Researcher: An arginine stands out at this site, projecting from a helix beside a patch of leucines. It belongs to the target, a DUF7344 domain-containing protein from unclassified Haladaptatus.

The target sequence is: MVTSQHSLGRRNETTTPSPSELLTVLEHRLRRIVLGYLSVHEPPVSLAELVTVLAEDESVPTADRRQLTIELHHNHLPRLSDCGLISYNIETNTVECAFDDPEIETSLDRISGSSIRM

The starting minibinder, 71 residues long, is: MKKKMIEEFIEAAQEYIEKRNKNKKDGKPVDIKFYDDENGIIKFYIDGEEDEEDLLDILYFTLFYYLKRNA

This is the structural model for those sequences.
């Protein structure tokens, strides 16, 4: 049992999410929108900022900011943090770390080819 | 080696698609096809009905973050 790596983890050396775990976490559209935003905006990023991003996204069916706040704080951000994609501080309501890789476009190009567009 | 990680992703993606197809009540099943191009780049697309953009996004984000875990 290892509990020392929860805070920031280089994706928790003791636990690396499998592709199956990632598929499950990334199944939810709100979580993908949050990650996309974080890929081009440097932390720290507040919960309130993320709520605004989601409320203004045309693909999000609900614009109720109160509901988005609740769902992000209690469900989505903790799940992203638990699998190591972000570091969410529940006491300050702030994403303090996220993946930031300048080569993200290059990696996606290798995968997407003709089937996926940016 | 990144080829092994990509193969693991392909296997998980195929299982995910199978589970998704089994849970559909009225939808037509979809399939995913993978192929290598001449440069060794893995490409994939959804074979079947013109499909949900969500599925491509799910696969796209998953593969990206999975490969990025390779330090």
């Amino acid at each position: 049992m290892v509990t020392s790596q929860h805070s920031l983890g280089r994706r928790n050396e003791t636990t690396t999410p499998s592709p199956s775990e990632l598929l499950t976490v990334l199944e939810h559209r709100l979580r993908r929108i949050v990650l996309g935003y974080l890929s081009v905006h440097e932390p720290p990023v507040s919960l309130a900022e993320l709520v605004t991003v989601l409320a203004e996204d045309e693909s999000v069916p609900t614009a109720d900011r109160r509901q988005l706040t609740i769902e992000l704080h209690h469900n989505h951000l903790p799940r992203l943090s638990d699998c190591g994609l972000i570091s969410y501080n529940i006491e300050t309501n702030t994403v303090e770390c996220a993946f930031d890789d300048p080569e993200i476009e290059t990696s996606l190009d290798r995968i997407s080819g003709s089937s996926i567009r940016m | 080696m990144k080829k092994k990680m990509i193969e693991e992703f392909i296997e998980a993606a195929q299982e995910y698609i199978e589970k998704r197809n089994k849970n559909k009540k009225d939808g037509k099943p979809v399939d995913i096809k993978f192929y290598d191009d001449e440069n060794g780049i893995i490409k994939f697309y959804i074979d079947g009905e013109e499909d949900e953009e969500d599925l491509l996004d799910i696969l796209y984000f998953t593969l990206f973050y999975y490969l990025k875990r390779n330090a």

Modeller: That is the target's Arg32, and the binder's second helix lies across it. Every structure and binding effect here is computed, not measured. Each round is compared with the reference, the best design so far. Edited residues are always the binder's, and the residues they contact are the target's.

Researcher: Asp57, on that second helix, rests against Arg32. Does D57E undermine what the starting design does well?

Modeller: No, it is predicted to build on it, and it becomes the reference. Glu57 still lies against Arg32 and adds a salt bridge, probably because the extra methylene brings its carboxylate within reach.

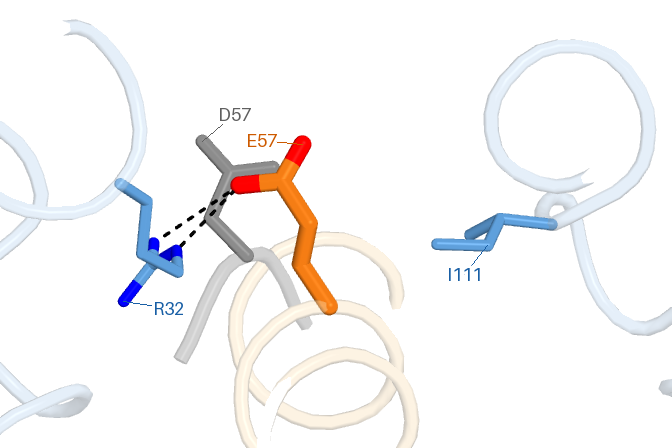
D57E near target Arg32 and Ile111, with the old side chain gray, the new one orange and target residues blue. Here and below, any dashes link polar atoms that lie close in one sampled model; the description keeps to bonds found in a majority of the models.

Researcher: On the same helix, Ile58 touches Leu26 and Glu27, Tyr65 sits among Leu35, Leu85, Phe99 and Ile104, and Arg69 hydrogen-bonds to the Gly84 backbone. Is I58T/Y65F/R69M an upgrade?

Modeller: Yes, a predicted upgrade, and all three carry forward. Thr58 gives up Leu26 but hydrogen-bonds to Arg32. Phe65 keeps the same neighbours, and Met69 settles against Pro17, Gly84, Leu85 and Phe99. The edits plausibly match polar to polar and oily to oily, though none can take individual credit.

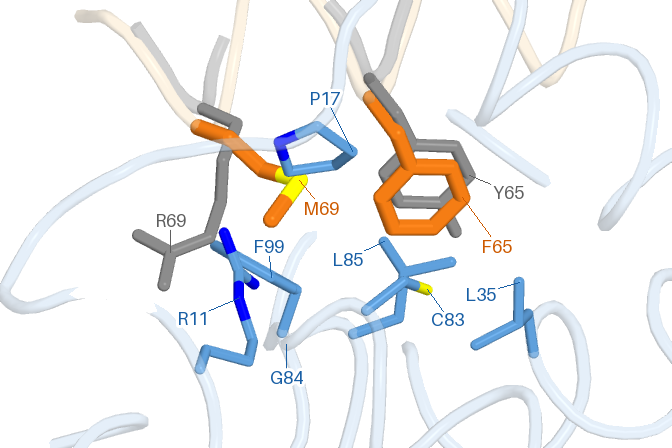
R69M and Y65F with target Pro17, Leu35, Gly84, Leu85 and Phe99.

Researcher: Also in that helix, Glu52 contacts Ile116, Thr62 meets Leu22 and Leu23, and Phe64 lies against Asp101, Glu103 and Ile104. I'm worried E52Y/T62A/F64P might wreck binding. Should I be?

Modeller: Yes, binding is predicted to worsen sharply. Tyr52 contacts Ser115, Ala62 keeps only Leu23, and Pro64 merely grazes the target. Proline removes a broad ring and a backbone hydrogen-bond donor from the helix, making it a suspect, but the edits aren't separated.

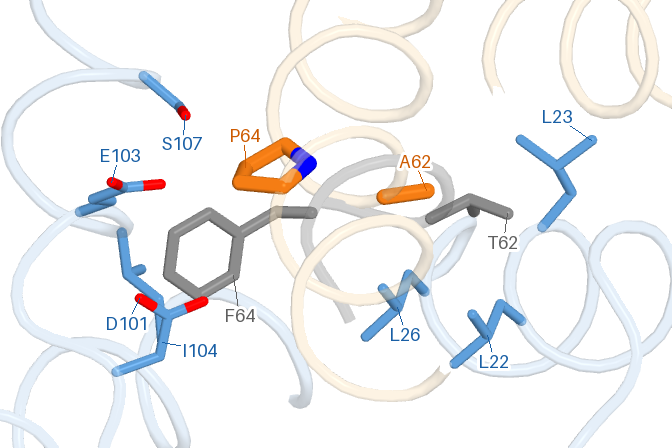
T62A and F64P with target Leu22, Leu23, Asp101, Glu103 and Ile104.

Researcher: Tyr45, on the second strand, touches Ser114. What's your best estimate: does Y45Q strengthen, weaken or preserve binding?

Modeller: Preserves it, by this estimate, so the reference stays. Gln45 has no lasting contact, which suggests the ring contributes little against that loop.

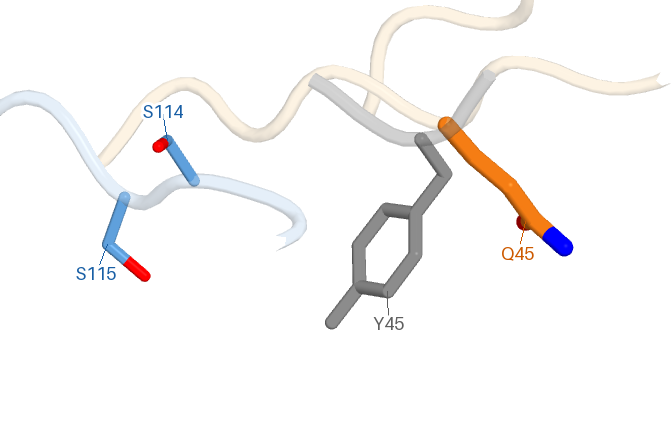
Y45Q near target Ser114 and Ser115.

Researcher: Tyr16, in the first helix, lies on Leu23 and Glu27 and hydrogen-bonds to the latter. Tyr66, in the second, covers Pro19 and Leu22, while Ala71 has no steady partner. Would Y16F/Y66F/A71Q be a gain or a loss?

Modeller: A predicted gain, and this becomes the reference. Both phenylalanines keep their packing partners, the hydrogen bond goes, and Gln71 stays free. The binder also shifts, bringing its Lys2, Glu8 and Phe9 onto target Met118, Pro19 and Leu23, respectively. Rings without hydroxyls may suit this nonpolar surface, but the shift could matter as much.

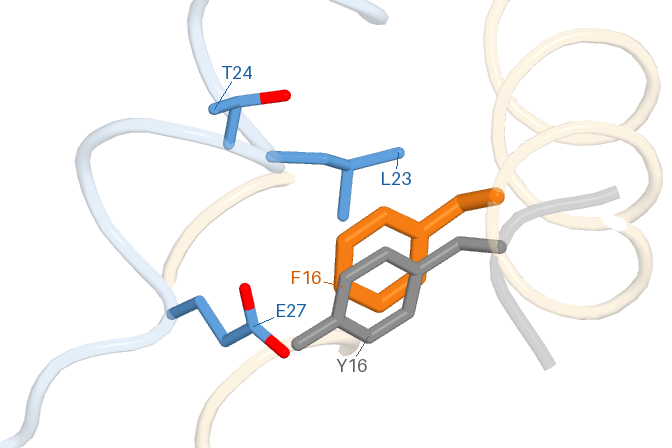
Y16F with target Leu23, Thr24 and Glu27.

Researcher: Asp54, early in the second helix, forms salt bridges with Arg29 and Arg32. What consequence does D54E have?

Modeller: Essentially none for predicted binding, so the reference stands. Glu54 keeps both bridges. Either acid apparently reaches these flexible arginines.

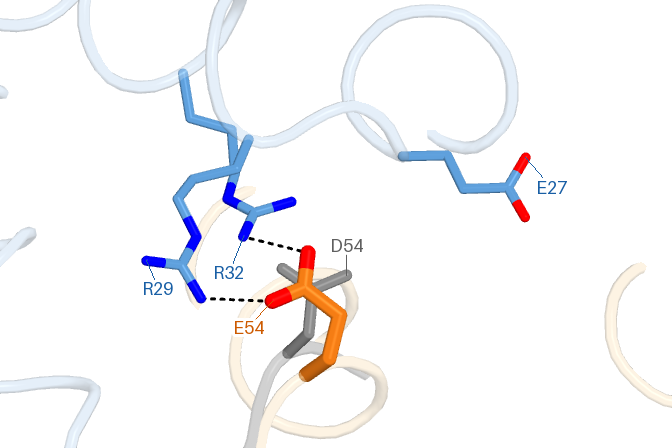
D54E with target Glu27, Arg29 and Arg32.

Researcher: Phe61, midway along that helix, contacts Leu26, Arg32, Leu35, Ile104 and Leu108. Does F61L undermine the reference?

Modeller: Yes, it undermines predicted binding. Leu61 retains only Arg32 and Leu108. Leucine is hydrophobic too, but it seems too small to span a pocket lined by several target helices.

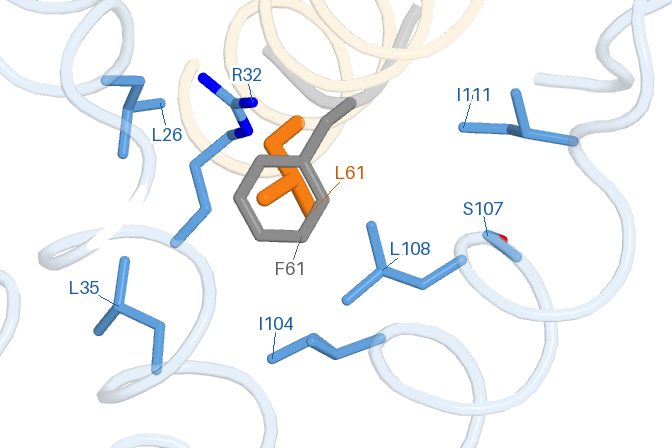
F61L with target Leu26, Arg32, Leu35, Ile104 and Leu108.

Researcher: Lys3 in the first helix and Lys33 in the first strand have no steady partners. Tyr60, in the second helix, touches Ile111, Ser114, Ser115 and Ile116, with a hydrogen bond to the Ser114 backbone. Is K3R/K33F/Y60R an upgrade?

Modeller: No, a sideways move in the predictions, and it isn't kept. Arg3 and Phe33 remain free. The binder repositions, and Arg60 lies against Leu108 and hydrogen-bonds to Ser112. New contacts may be offsetting those lost.

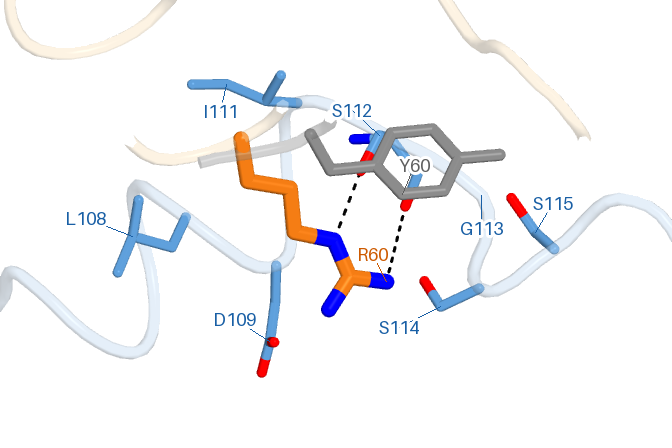
Y60R with target Leu108, Ile111, Ser112, Ser114 and Ser115.

Researcher: Thr62 now nestles against Leu22, Leu23 and Leu26. Should I worry that T62A alone might wreck binding?

Modeller: Yes, binding is predicted to weaken. Ala62 loses Leu26, and backbone hydrogen bonds from the binder's second strand to target Ile116 and Met118 disappear. Threonine's branched side chain probably fills a space that alanine leaves open.

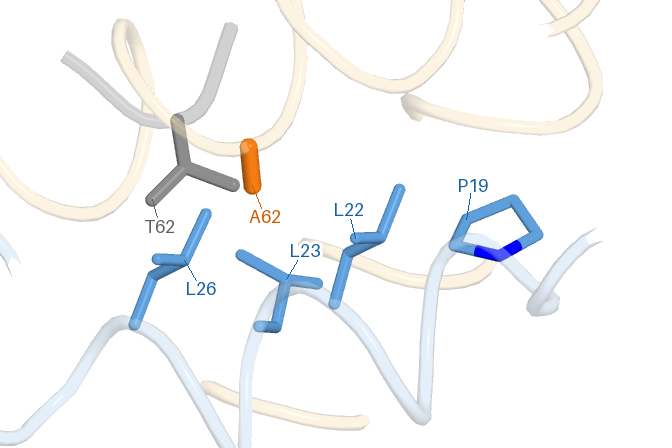
T62A with target Pro19, Leu22, Leu23 and Leu26.

Researcher: Lys19, in the first helix, has no lasting target contact. Do you estimate that K19R strengthens, weakens or preserves binding?

Modeller: Preserves it, by this estimate, leaving the reference in place. Arg19 only brushes Ser20 and Thr24, presumably too lightly to matter.

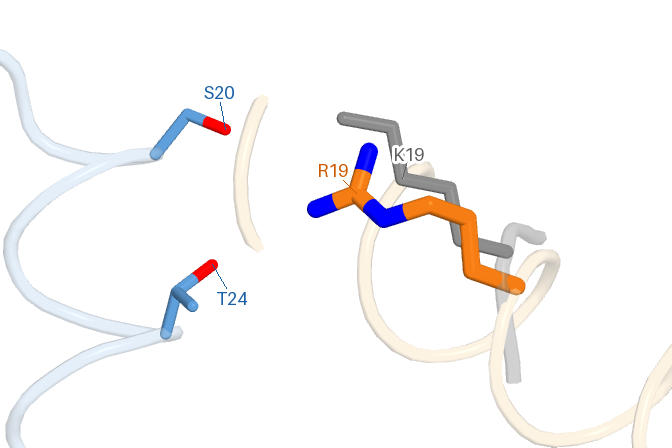
K19R near target Ser20 and Thr24.

Researcher: Arg20, in the first helix, forms a salt bridge with Glu27. Phe61 occupies its pocket, and Phe64 contacts Glu103, Ile104, Ser107 and Met118. Would R20Q/F61L/F64L be a gain or a loss?

Modeller: A predicted loss. Gln20 trades the bridge for a hydrogen bond, Leu61 again holds only Arg32 and Leu108, and Leu64 keeps just Ile104. F61L is unfavorable by itself, so the cost of the other two is unclear.

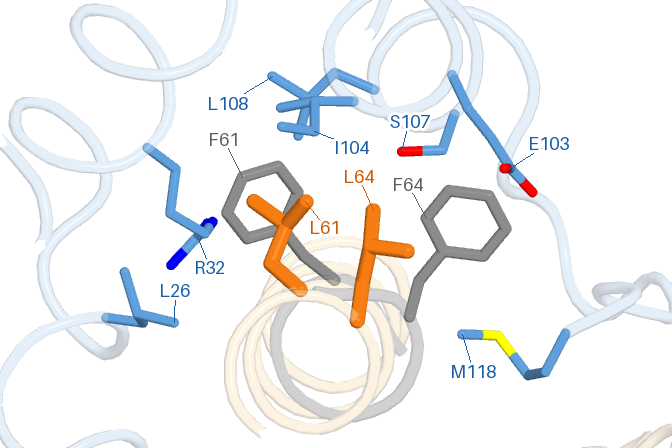
F61L and F64L with target Leu26, Arg32, Ile104, Leu108 and Met118.

Researcher: Phe9, in the first helix, touches Leu23. Arg20 pairs with Glu27, and Thr58 rests on Glu27 while hydrogen-bonding to Arg32. What does F9L/R20M/T58A do to binding?

Modeller: Predicted binding becomes much weaker. Leu9 moves to Pro19, Met20 has no stable partner, and Ala58 only skims the surface. Losing polar links to both Glu27 and Arg32 could explain it, although Phe9 changes at the same time.

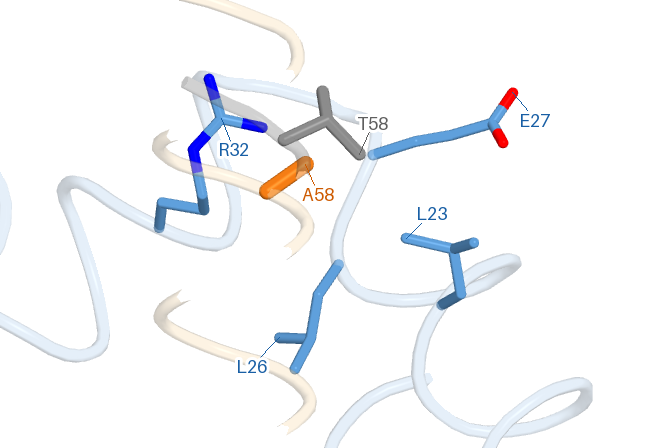
T58A with target Leu23, Leu26, Glu27 and Arg32.

Researcher: Ile42, on the second strand, touches Met118 and makes a backbone hydrogen bond with Ile116. Does I42V undermine the reference?

Modeller: No, it keeps pace in the predictions, without replacing it. Val42 makes only glancing contact with either residue, so this hold on the target's tail may be dispensable.

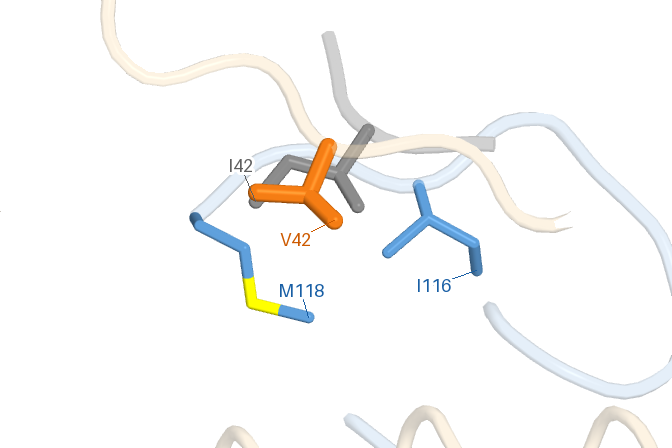
I42V with target Ile116 and Met118.

Researcher: Asp26, in a loop, has no steady partner. Phe61 sits in its pocket, and Phe64 lies beside Glu103, Ile104, Ser107 and Met118. Is D26E/F61L/F64R an upgrade?

Modeller: No, a predicted downgrade. Glu26 stays free, and Leu61 lacks Leu26 and Leu35. Arg64 leaves Ile104 and forms salt bridges with Asp101 and Glu103. Those charges match, but apparently don't make up for the lost packing.

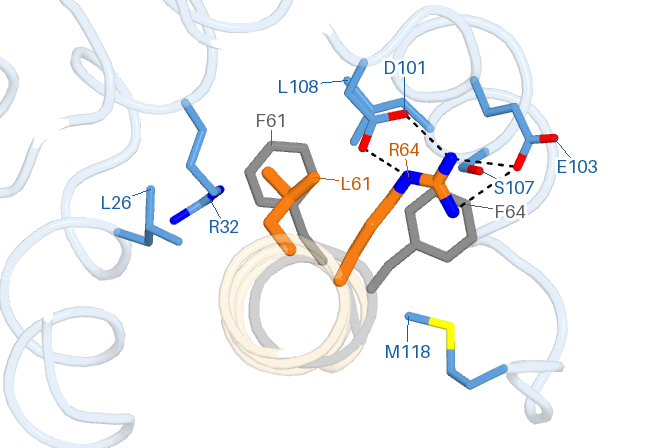
F61L and F64R with target Leu26, Arg32, Asp101, Glu103 and Leu108.

Researcher: In the first helix, Ala12 sits against Pro19 and Ser20, and Ala13 grazes Leu23. Lys43, on the second strand, touches Ser114 and Ser115. I'm worried A12T/A13L/K43L might wreck binding. Should I be?

Modeller: Yes, the predicted drop is large. Thr12 keeps its neighbours, Leu13 presses on Leu23, and Leu43 retains Ser115. However, binder Phe9 leaves Leu23 and binder Arg20 loses its bridge to Glu27. Extra bulk may displace the first helix, though no edit is isolated.

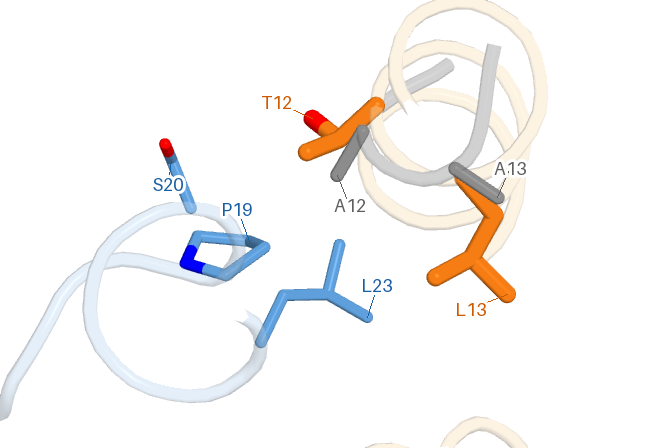
A12T and A13L with target Pro19, Ser20 and Leu23.

Researcher: Glu11, also in the first helix, makes no steady contact. Would you expect E11R to strengthen, weaken or preserve binding?

Modeller: Preserve it, by this estimate, so it isn't adopted. Arg11 finds no partner either, which probably explains why reversing the charge is tolerated.

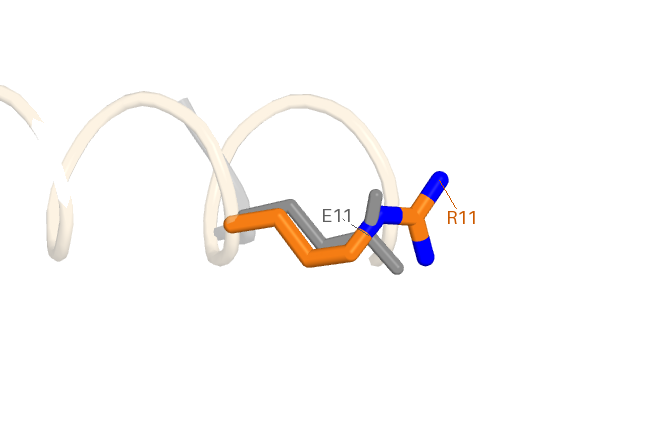
E11R, with no target residue close enough to be drawn.

Researcher: Ala12 meets Pro19 and Ser20, Ile42 holds Ile116 and Met118, and Phe64 contacts Glu103, Ile104, Ser107 and Met118. Would A12M/I42K/F64E be a gain or a loss?

Modeller: A large predicted loss. Met12 keeps only Pro19, and Lys42 loses the backbone bond, hardly reaching Met118. Glu64 still touches Ile104 and Ser107, but puts a negative charge beside Glu103. Repulsion is a plausible contributor, as is crowding at position 12.

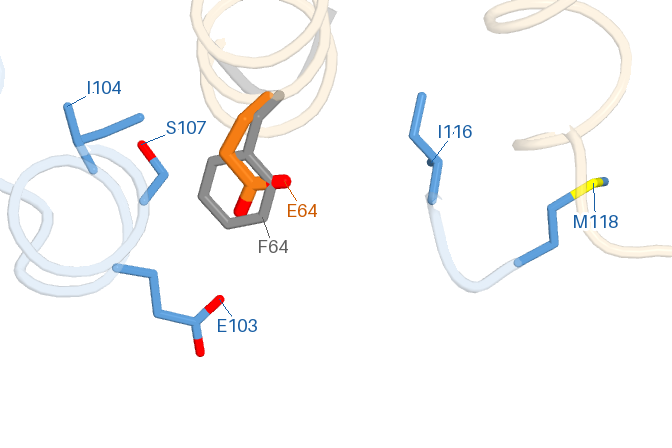
F64E with target Glu103, Ile104, Ser107 and Met118.

Researcher: Glu8, in the first helix, touches Pro19. Lys43 lies on Ser114 and Ser115, and Leu59, in the second helix, grazes Leu23. What consequence does E8P/K43E/L59I have?

Modeller: Predicted binding is about unchanged, and the reference stays. Pro8 and Ile59 make only faint contact, while Glu43 lies against Arg117. The binder's Ile42 and Phe44 form new backbone bonds with target Met118 and Ile116, suggesting the tail can pair with the strand in more than one way.

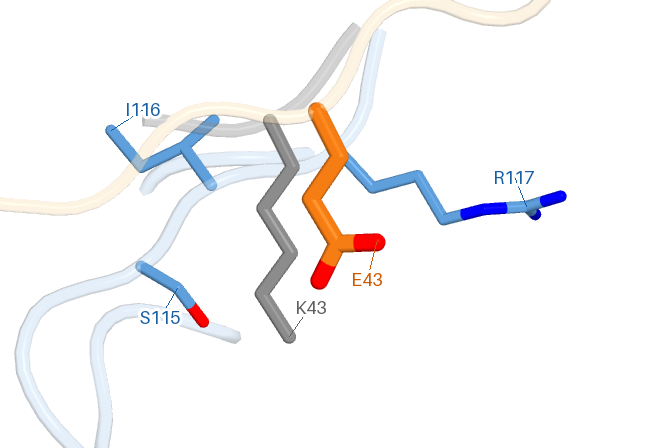
K43E with target Ser115, Ile116 and Arg117, the old binder laid onto the new pose.

Researcher: Which design comes out best overall?

Modeller: The one carrying Y16F/D57E/I58T/Y65F/Y66F/R69M/A71Q. It is predicted to bind far better than the start, with a confidently modelled interface.

Its sequence is: MKKKMIEEFIEAAQEFIEKRNKNKKDGKPVDIKFYDDENGIIKFYIDGEEDEEDLLETLYFTLFFFLKMNQ

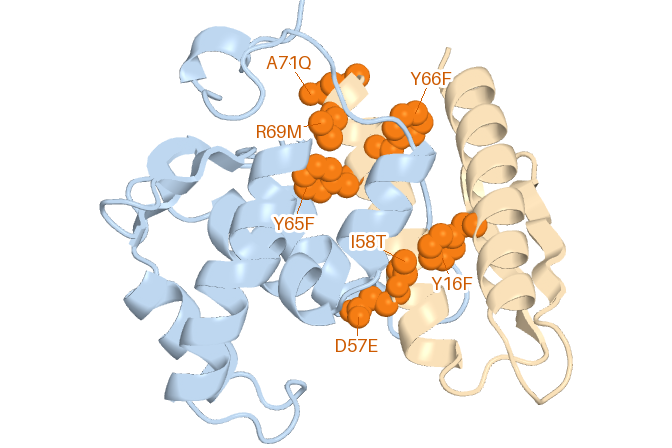
The final complex, with the target pale blue, the binder pale orange and side chains that differ from the start as orange spheres.

Researcher: So what does this target want from a binder?

Modeller: The predictions favor a helix with a hydrophobic face and an acidic end. Single edits give the clearest evidence: on the binder, a large ring at 61 to span target Leu26, Leu35, Ile104 and Leu108, threonine over alanine at 62, and glutamate over aspartate at 57 to reach target Arg32. Either acid serves at 54.

Grouped edits support phenylalanines at binder positions 16, 65 and 66 and methionine at 69 for the nonpolar surface, with Thr58 bonding to target Arg32. They also suggest keeping the binder's Phe64, small residues at 12 and 13, and Arg20 opposite target Glu27. The binder strand facing the target's tail is more forgiving.

The predictions argue against shrinking 61 or 62 and, less certainly, against proline or an acid at 64, crowding the first helix, or removing its charge pair with Glu27.